Student: The target is a MoaD/ThiS family protein from Bacteroidota: MQLTIKYFGPLTDITGCREERFEFEKGKTVSELLIALHGKYPELAEQKFKVAHNRELAEGNTRVTSTEIGLLPPFAGG

The starting nanobody is: QVQLAETGGGLVQPGGARTLSCAASESLSSFVAIGWYRQAPGKPRELVAEITGDVPTGYGDSLKGRFTISRDNAANTVNLQMNNLAPEDTALYYCNAIYMRGRRIEDYWGQGTQVTVSS

Structure prediction before any mutation:
Amino acid sequence: MQLTIKYFGPLTDITGCREERFEFEKGKTVSELLIALHGKYPELAEQKFKVAHNRELAEGNTRVTSTEIGLLPPFAGG
Amino acid sequence: QVQLAETGGGLVQPGGARTLSCAASESLSSFVAIGWYRQAPGKPRELVAEITGDVPTGYGDSLKGRFTISRDNAANTVNLQMNNLAPEDTALYYCNAIYMRGRRIEDYWGQGTQVTVSS
Repeated sequence: MQLTIKYFGPLTDITGCREERFEFEKGKTVSELLIALHGKYPELAEQKFKVAHNRELAEGNTRVTSTEIGLLPPFAGG
Repeated sequence: QVQLAETGGGLVQPGGARTLSCAASESLSSFVAIGWYRQAPGKPRELVAEITGDVPTGYGDSLKGRFTISRDNAANTVNLQMNNLAPEDTALYYCNAIYMRGRRIEDYWGQGTQVTVSS
């Protein structure tokens, strides 16, 4: 399936783009997606971020079943 | 319900400057990202600049050199300072914010403010 991956803030300096289309096997996990992304962008491994899947925070074992993915760096508290 | 209100648009001469402000109904610290998009007639909407956490990020090489995004916590606004404006900067400028509600990501847009650079 083709994912639409959005990158925010300092992550865009690593990826060189705000959004990209990314081929990925439906039903694989978020952890497996991150491995693939670290292969493409090694510097992502040094960054703190959360993953959103279909506009909801996801865990590493969440299966990728929707095309919408976001990588969300920490946002400011208070 | 998050509300965003843009101000600062209008007619400006080439080479001029203008500051756009986006007032938010929630504390700026509550947003994952907040920033500015623009759309010229017949063109796709494009990201101009955003602040994620405390880190401002601009897009497009020329925009980084001419446009500066900043937050004003006292006014609870996100401001876009635009310098050396040219006719190609004519567009409807939108404030956009990404809000975290619990575990859900919510997308909010203002109504937009028009900037027109006339020769």

Tutor: All structures and binding effects here are computational predictions, with no experimental measurements behind them.

Student: Numbering sequentially along each chain, the first step makes T52V and V55R in the binder's CDR2. T52 lies against target G9 and P73 and hydrogen-bonds to the G9 backbone, while V55 rests on target P10. What happens?

Tutor: The pair is predicted to improve binding and becomes the incumbent, our best design so far. V52 trades the hydrogen bond for nonpolar contact with target P73 and F75. The new arginine keeps target P10 and reaches the P74 backbone, and binder E50 settles against target F8 and G9. Either edit could be responsible.

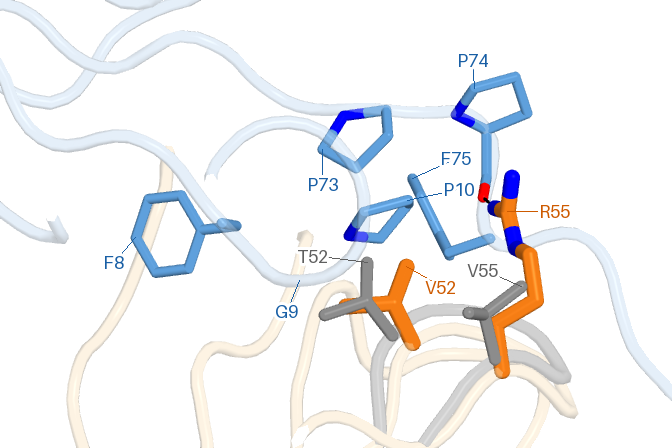
T52V and V55R near target G9, P10, P73, P74 and F75, with old side chains gray, new ones orange and target residues blue. Each close-up shows one of several predicted models, with close polar atoms joined by dashes; the description keeps to bonds found in a majority of the models.

Student: Next come R55Y, replacing that arginine, and I105L in CDR3. I105 touches target R55 and L72 and pairs its backbone with target R55.

Tutor: Binding is predicted to improve, so both edits carry forward. Y55 covers target G9 and P10 and hydrogen-bonds to D13, while L105 keeps the isoleucine's contacts. Binder E50 shifts its packing from target F8 and G9 to R18. Tyrosine plausibly suits a patch with a proline beside a carboxylate, though neither edit is isolated.

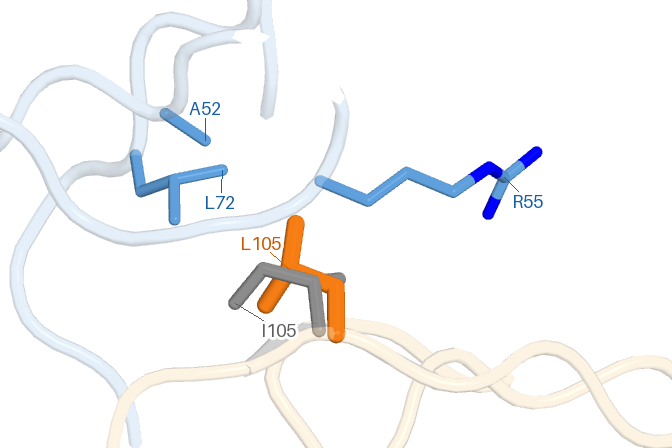
I105L beside target A52, R55 and L72.

Student: What about F31Y, E50Y and Y59H? F31, in CDR1, grazes target F75. E50 and Y59, in CDR2, both lean on target R18, and E50 forms a salt bridge with it.

Tutor: These are predicted to impair binding severely, and the incumbent stays. No reliable pose emerges. Removing the charge partner of target R18 is a reasonable suspect, but three residues change at once.

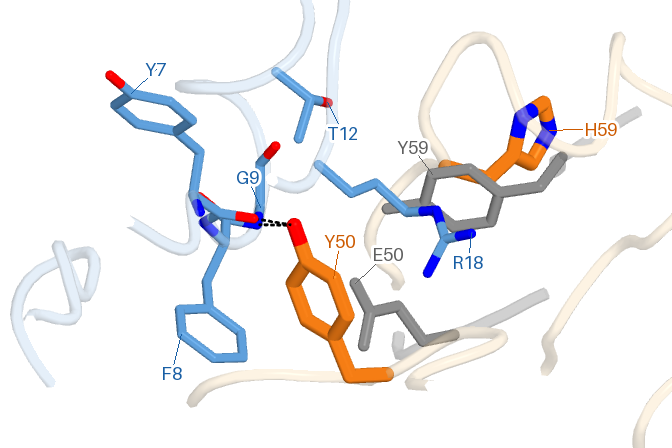
E50Y and Y59H around target F8, G9, T12 and R18.

Student: And S29Y with V52G? S29, in CDR1, contacts target A76, and V52 now sits against target F8, G9 and F75.

Tutor: This step is predicted to destabilize the complex and is dropped. Y29 only brushes target A76 and G77, and G52 makes no lasting contact. Glycine probably leaves a gap beside the two phenylalanines.

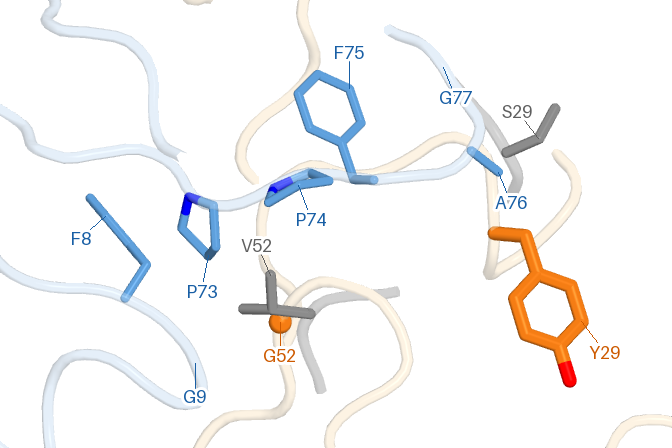
V52G and S29Y with target F8, G9, F75, A76 and G77.

Student: Then E50S, T57A and R104N. E50 bridges to target R18. T57 in CDR2 just skims target G9 and T12, as R104 in CDR3 does target R55 and E56.

Tutor: The trio is predicted to impair binding greatly, so it is discarded. The complex has no dependable pose. Since the other two residues contribute little contact, the lost E50 salt bridge is the likeliest cause.

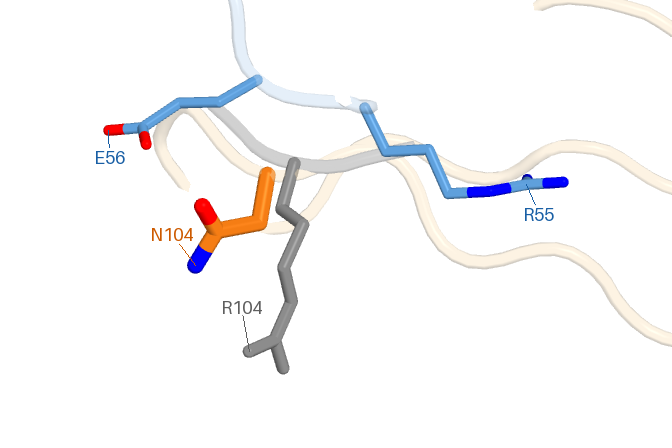
R104N next to target R55 and E56.

Student: How do V32R and D107G fare? V32 in CDR1 nestles against target L72 and F75, and D107 in CDR3 forms a salt bridge with target R55.

Tutor: They are predicted to destabilize the complex sharply, and neither is kept. The binder cannot be placed with confidence. A long, charged arginine probably fits poorly on that hydrophobic patch, and glycine offers target R55 no side chain to meet.

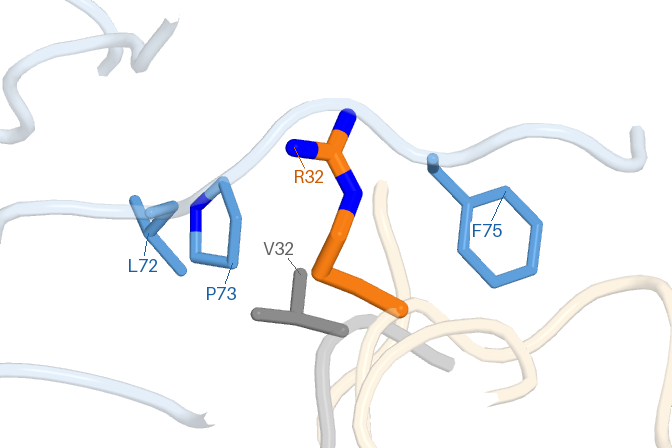
V32R by target L72, P73 and F75.

Student: Now Y55F and L105I. Y55 covers target G9 and P10 and hydrogen-bonds to D13. L105 lies on target R55 and L72, with the backbone bond to R55.

Tutor: Small as the edits look, they are predicted to impair binding greatly, and the incumbent holds. I105 makes the same contacts, but F55 retains only target P10. Binder S29, A33 and E50 lose packing too. This points toward the tyrosine hydroxyl, although isoleucine's different branching may contribute.

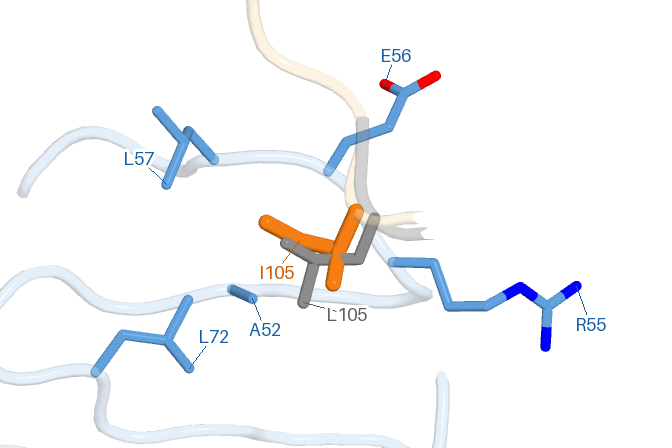
L105I among target A52, R55, E56, L57 and L72.

Student: What of E106D and D107E in CDR3? E106 has no regular target contact, while D107 bridges to target R55.

Tutor: The exchange is predicted to destabilize the complex and is set aside. D106 stays uninvolved, E107 scarcely reaches target R55, and binder S29 leaves target A76. The charge is unchanged, so the extra methylene at 107 may misplace the carboxylate.

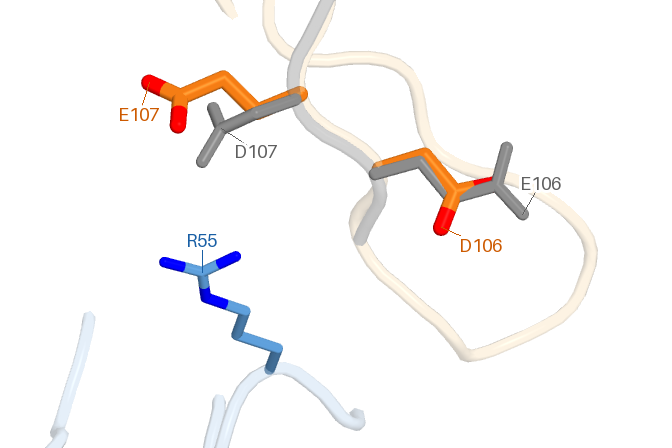
D107E and E106D near target R55.

Student: Consider V52D and R104G. V52 contacts target F8, G9 and F75, whereas R104 hardly meets target R55 and E56.

Tutor: Together they are predicted to impair binding heavily, so the incumbent remains. D52 keeps target F8 and G9 and hydrogen-bonds to the G9 backbone, but loses F75. G104 stays marginal. The pose moves, and binder S29, E50 and M100 shed contacts. One hydrogen bond may not repay placing a charge beside aromatic rings, and glycine could loosen CDR3.

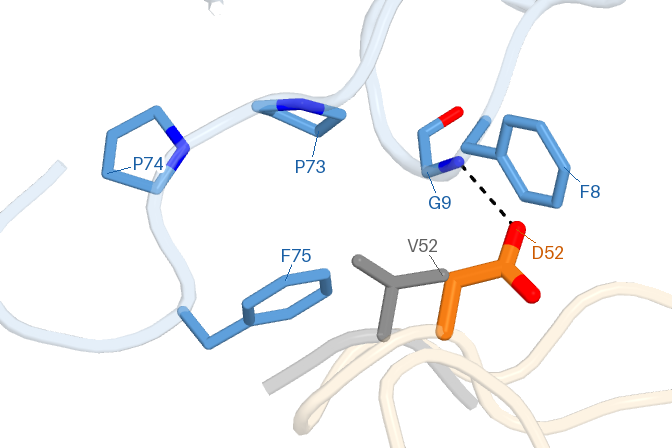
V52D with target F8, G9, P73, P74 and F75.

Student: The next step is S29N, V52T and D107Y. S29 touches target A76, V52 touches target F8, G9 and F75, and D107 has its salt bridge to target R55.

Tutor: This combination is predicted to stabilize the complex and becomes the incumbent. N29 keeps target A76 and adds a hydrogen bond to the G77 backbone. T52, the starting residue again, meets target F8 and F75. Y107 lies along target R55 and hydrogen-bonds to E68, apparently a good substitute for the salt bridge. Binder V32 and E50 also gain contact with target F8. No single edit can claim the gain.

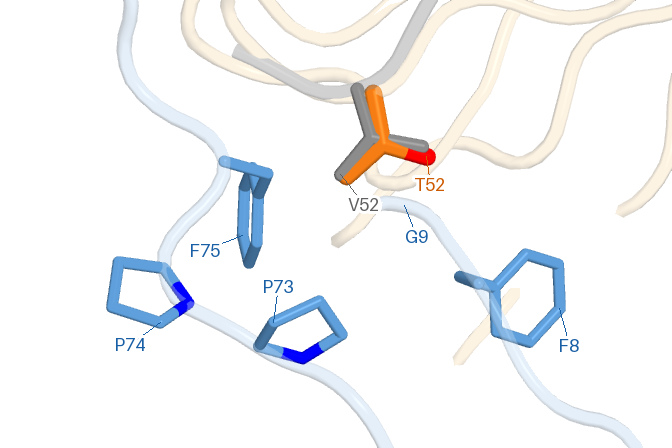
V52T against target F8, G9, P73, P74 and F75.

Student: What follows from F31L and L105K? F31 grazes target F75. L105 now fits against target A52, R55 and L72, keeping its backbone bond.

Tutor: Binding is predicted to be badly impaired, and both are rejected. There is no trustworthy pose. Lysine would bring a positive charge into a largely nonpolar site beside an arginine, a likely problem, though F31 might also support its own loop.

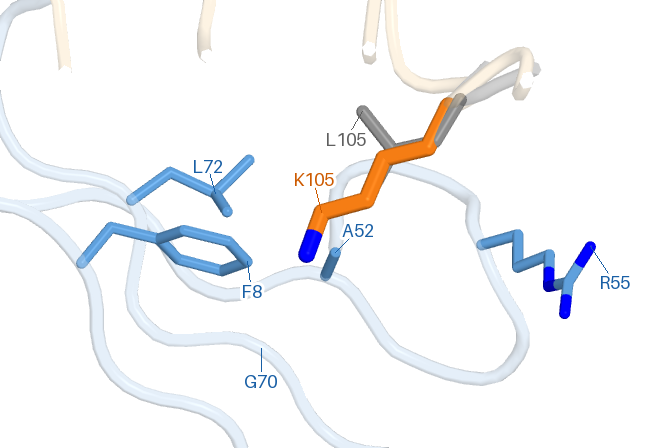
L105K, overlaid on the incumbent's pose, with target F8, A52, R55, G70 and L72.

Student: And V32Y with M100Q? V32 contacts target F8, L72 and F75, and M100 in CDR3 rests on target L57 and F75.

Tutor: The complex is predicted to be strongly destabilized, leaving the incumbent in place. Y32 keeps those neighbours and hydrogen-bonds to the target P73 backbone, but Q100 only skims target L57. Binder N29 and A33 lose their contacts. Glutamine may be too polar here, and tyrosine's bulk may displace CDR1.

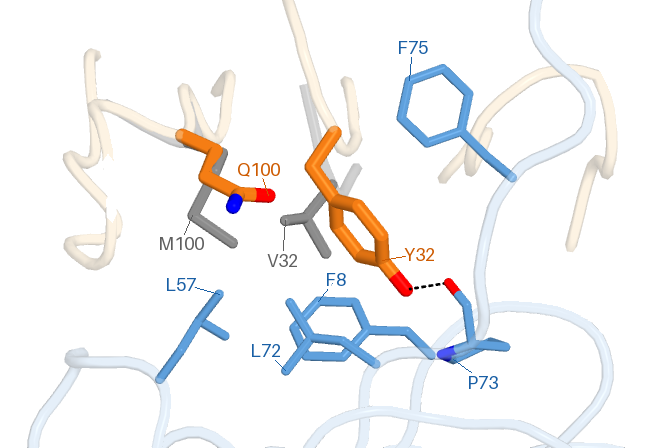
V32Y and M100Q around target F8, L57, L72, P73 and F75.

Student: Next are F31Y, Y59F and I98F. F31 brushes target F75, Y59 leans on target R18, and I98 in CDR3 touches target F8.

Tutor: They are predicted to impair binding and are not retained. Y31 and F59 behave like their predecessors, and F98 adds target K6. However, binder T52 loses target F8, Y55 stops packing against target D13, and L105 loses target L72. The larger ring at 98 may crowd the interface.

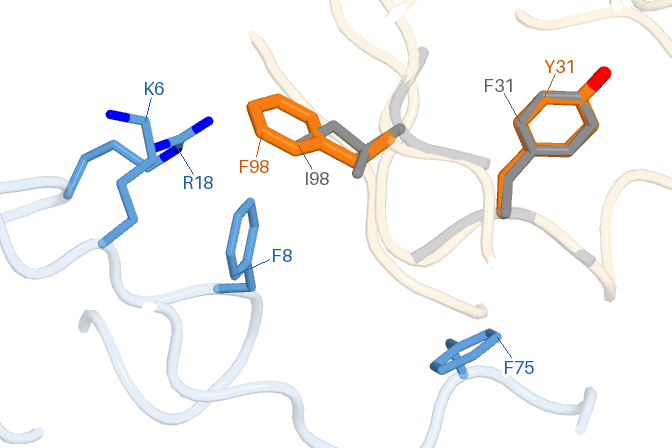
I98F and F31Y with target K6, F8, R18 and F75.

Student: What about E50K and Y107H? E50 contacts target F8 and bridges to R18. Y107 lies on target R55 and hydrogen-bonds to E68.

Tutor: This pair is predicted to destabilize the complex severely, so the incumbent stands. No convincing pose is found. Lysine would probably repel target R18, and the shorter histidine may not reach target E68.

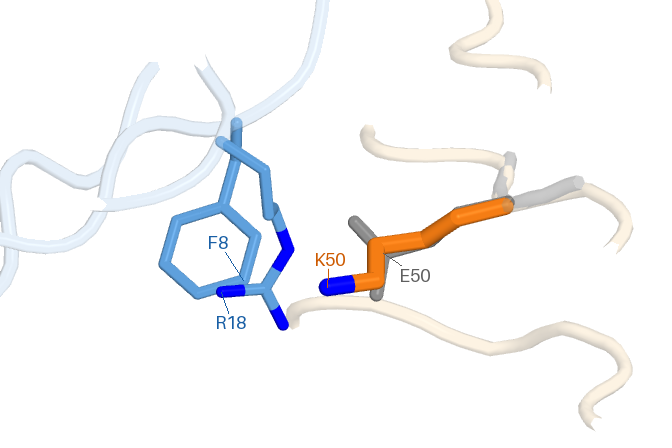
E50K, overlaid on the incumbent's pose, beside target F8 and R18.

Student: Then T52V and Y107E. T52 touches target F8 and F75, and Y107 spans target R55 and E68.

Tutor: These are predicted to impair binding and go no further. V52 meets target F8 and G9, E107 finds no stable partner, and binder E50, Y55 and I98 lose some packing. Valine served at 52 in earlier incumbents, while glutamate again fails to engage target R55, so I suspect position 107.

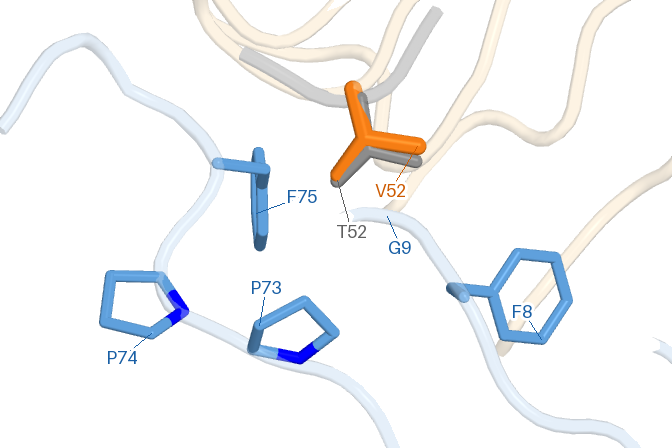
T52V near target F8, G9, P73, P74 and F75.

Student: How about R104L, L105Y and Y107F? In this incumbent, R104 forms a salt bridge with target E56. L105 sits against target A52, R55 and L72, and Y107 engages target R55 and E68.

Tutor: The step is predicted to destabilize the complex greatly and is not adopted. L104 touches target E56 without the charge pairing, Y105 keeps the leucine's contacts, and F107 holds target R55 but loses the E68 bond. Binder N29 loses its hydrogen bond, and V32 and T52 leave target F8. The missing polar links and added bulk could all matter.

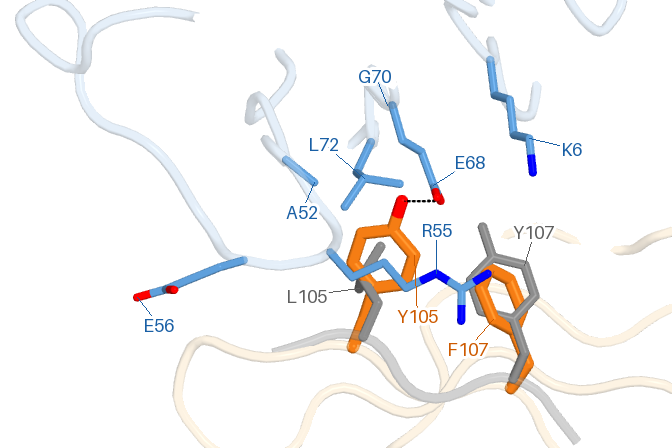
L105Y and Y107F among target A52, R55, E56, E68 and L72.

Student: Which design is best overall?

Tutor: The one carrying S29N, V55Y, I105L and D107Y, with position 52 back at threonine. It is predicted to improve binding greatly over the start, with a confidently modelled interface. Its sequence is: QVQLAETGGGLVQPGGARTLSCAASESLNSFVAIGWYRQAPGKPRELVAEITGDYPTGYGDSLKGRFTISRDNAANTVNLQMNNLAPEDTALYYCNAIYMRGRRLEYYWGQGTQVTVSS

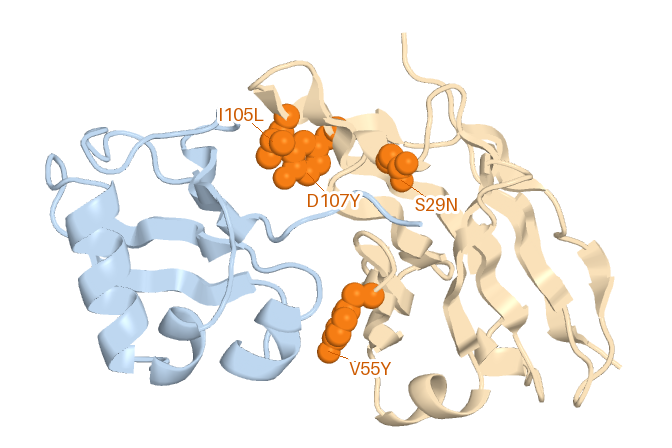
The whole final complex, with the target pale blue, the binder pale orange and side chains that differ from the start as orange spheres.

Student: So what does this target want from a binder?

Tutor: The predictions favor modest, uncharged side chains over target F8, L57, L72 and F75: binder V32, A33, I98, M100 and L105, with threonine or valine at 52.

Around that core, they favor matched charges. Binder E50 pairs with target R18, flanked by binder L47 and Y59, while binder R103 and R104 pair with target E59 and E56. Binder Y55 and Y107 each combine ring packing with a hydrogen bond, to target D13 and E68 respectively. Backbone bonds tie binder R103 and L105 to target L57 and R55, and binder N29, G53 and D54 hold the target's tail from F75 to G78.

Because the edits come in groups, the cautions are inferences. The predictions favor keeping E50 and both tyrosine hydroxyls, avoiding charge or large rings in the core, and avoiding glycine at 52 and glutamate at 107.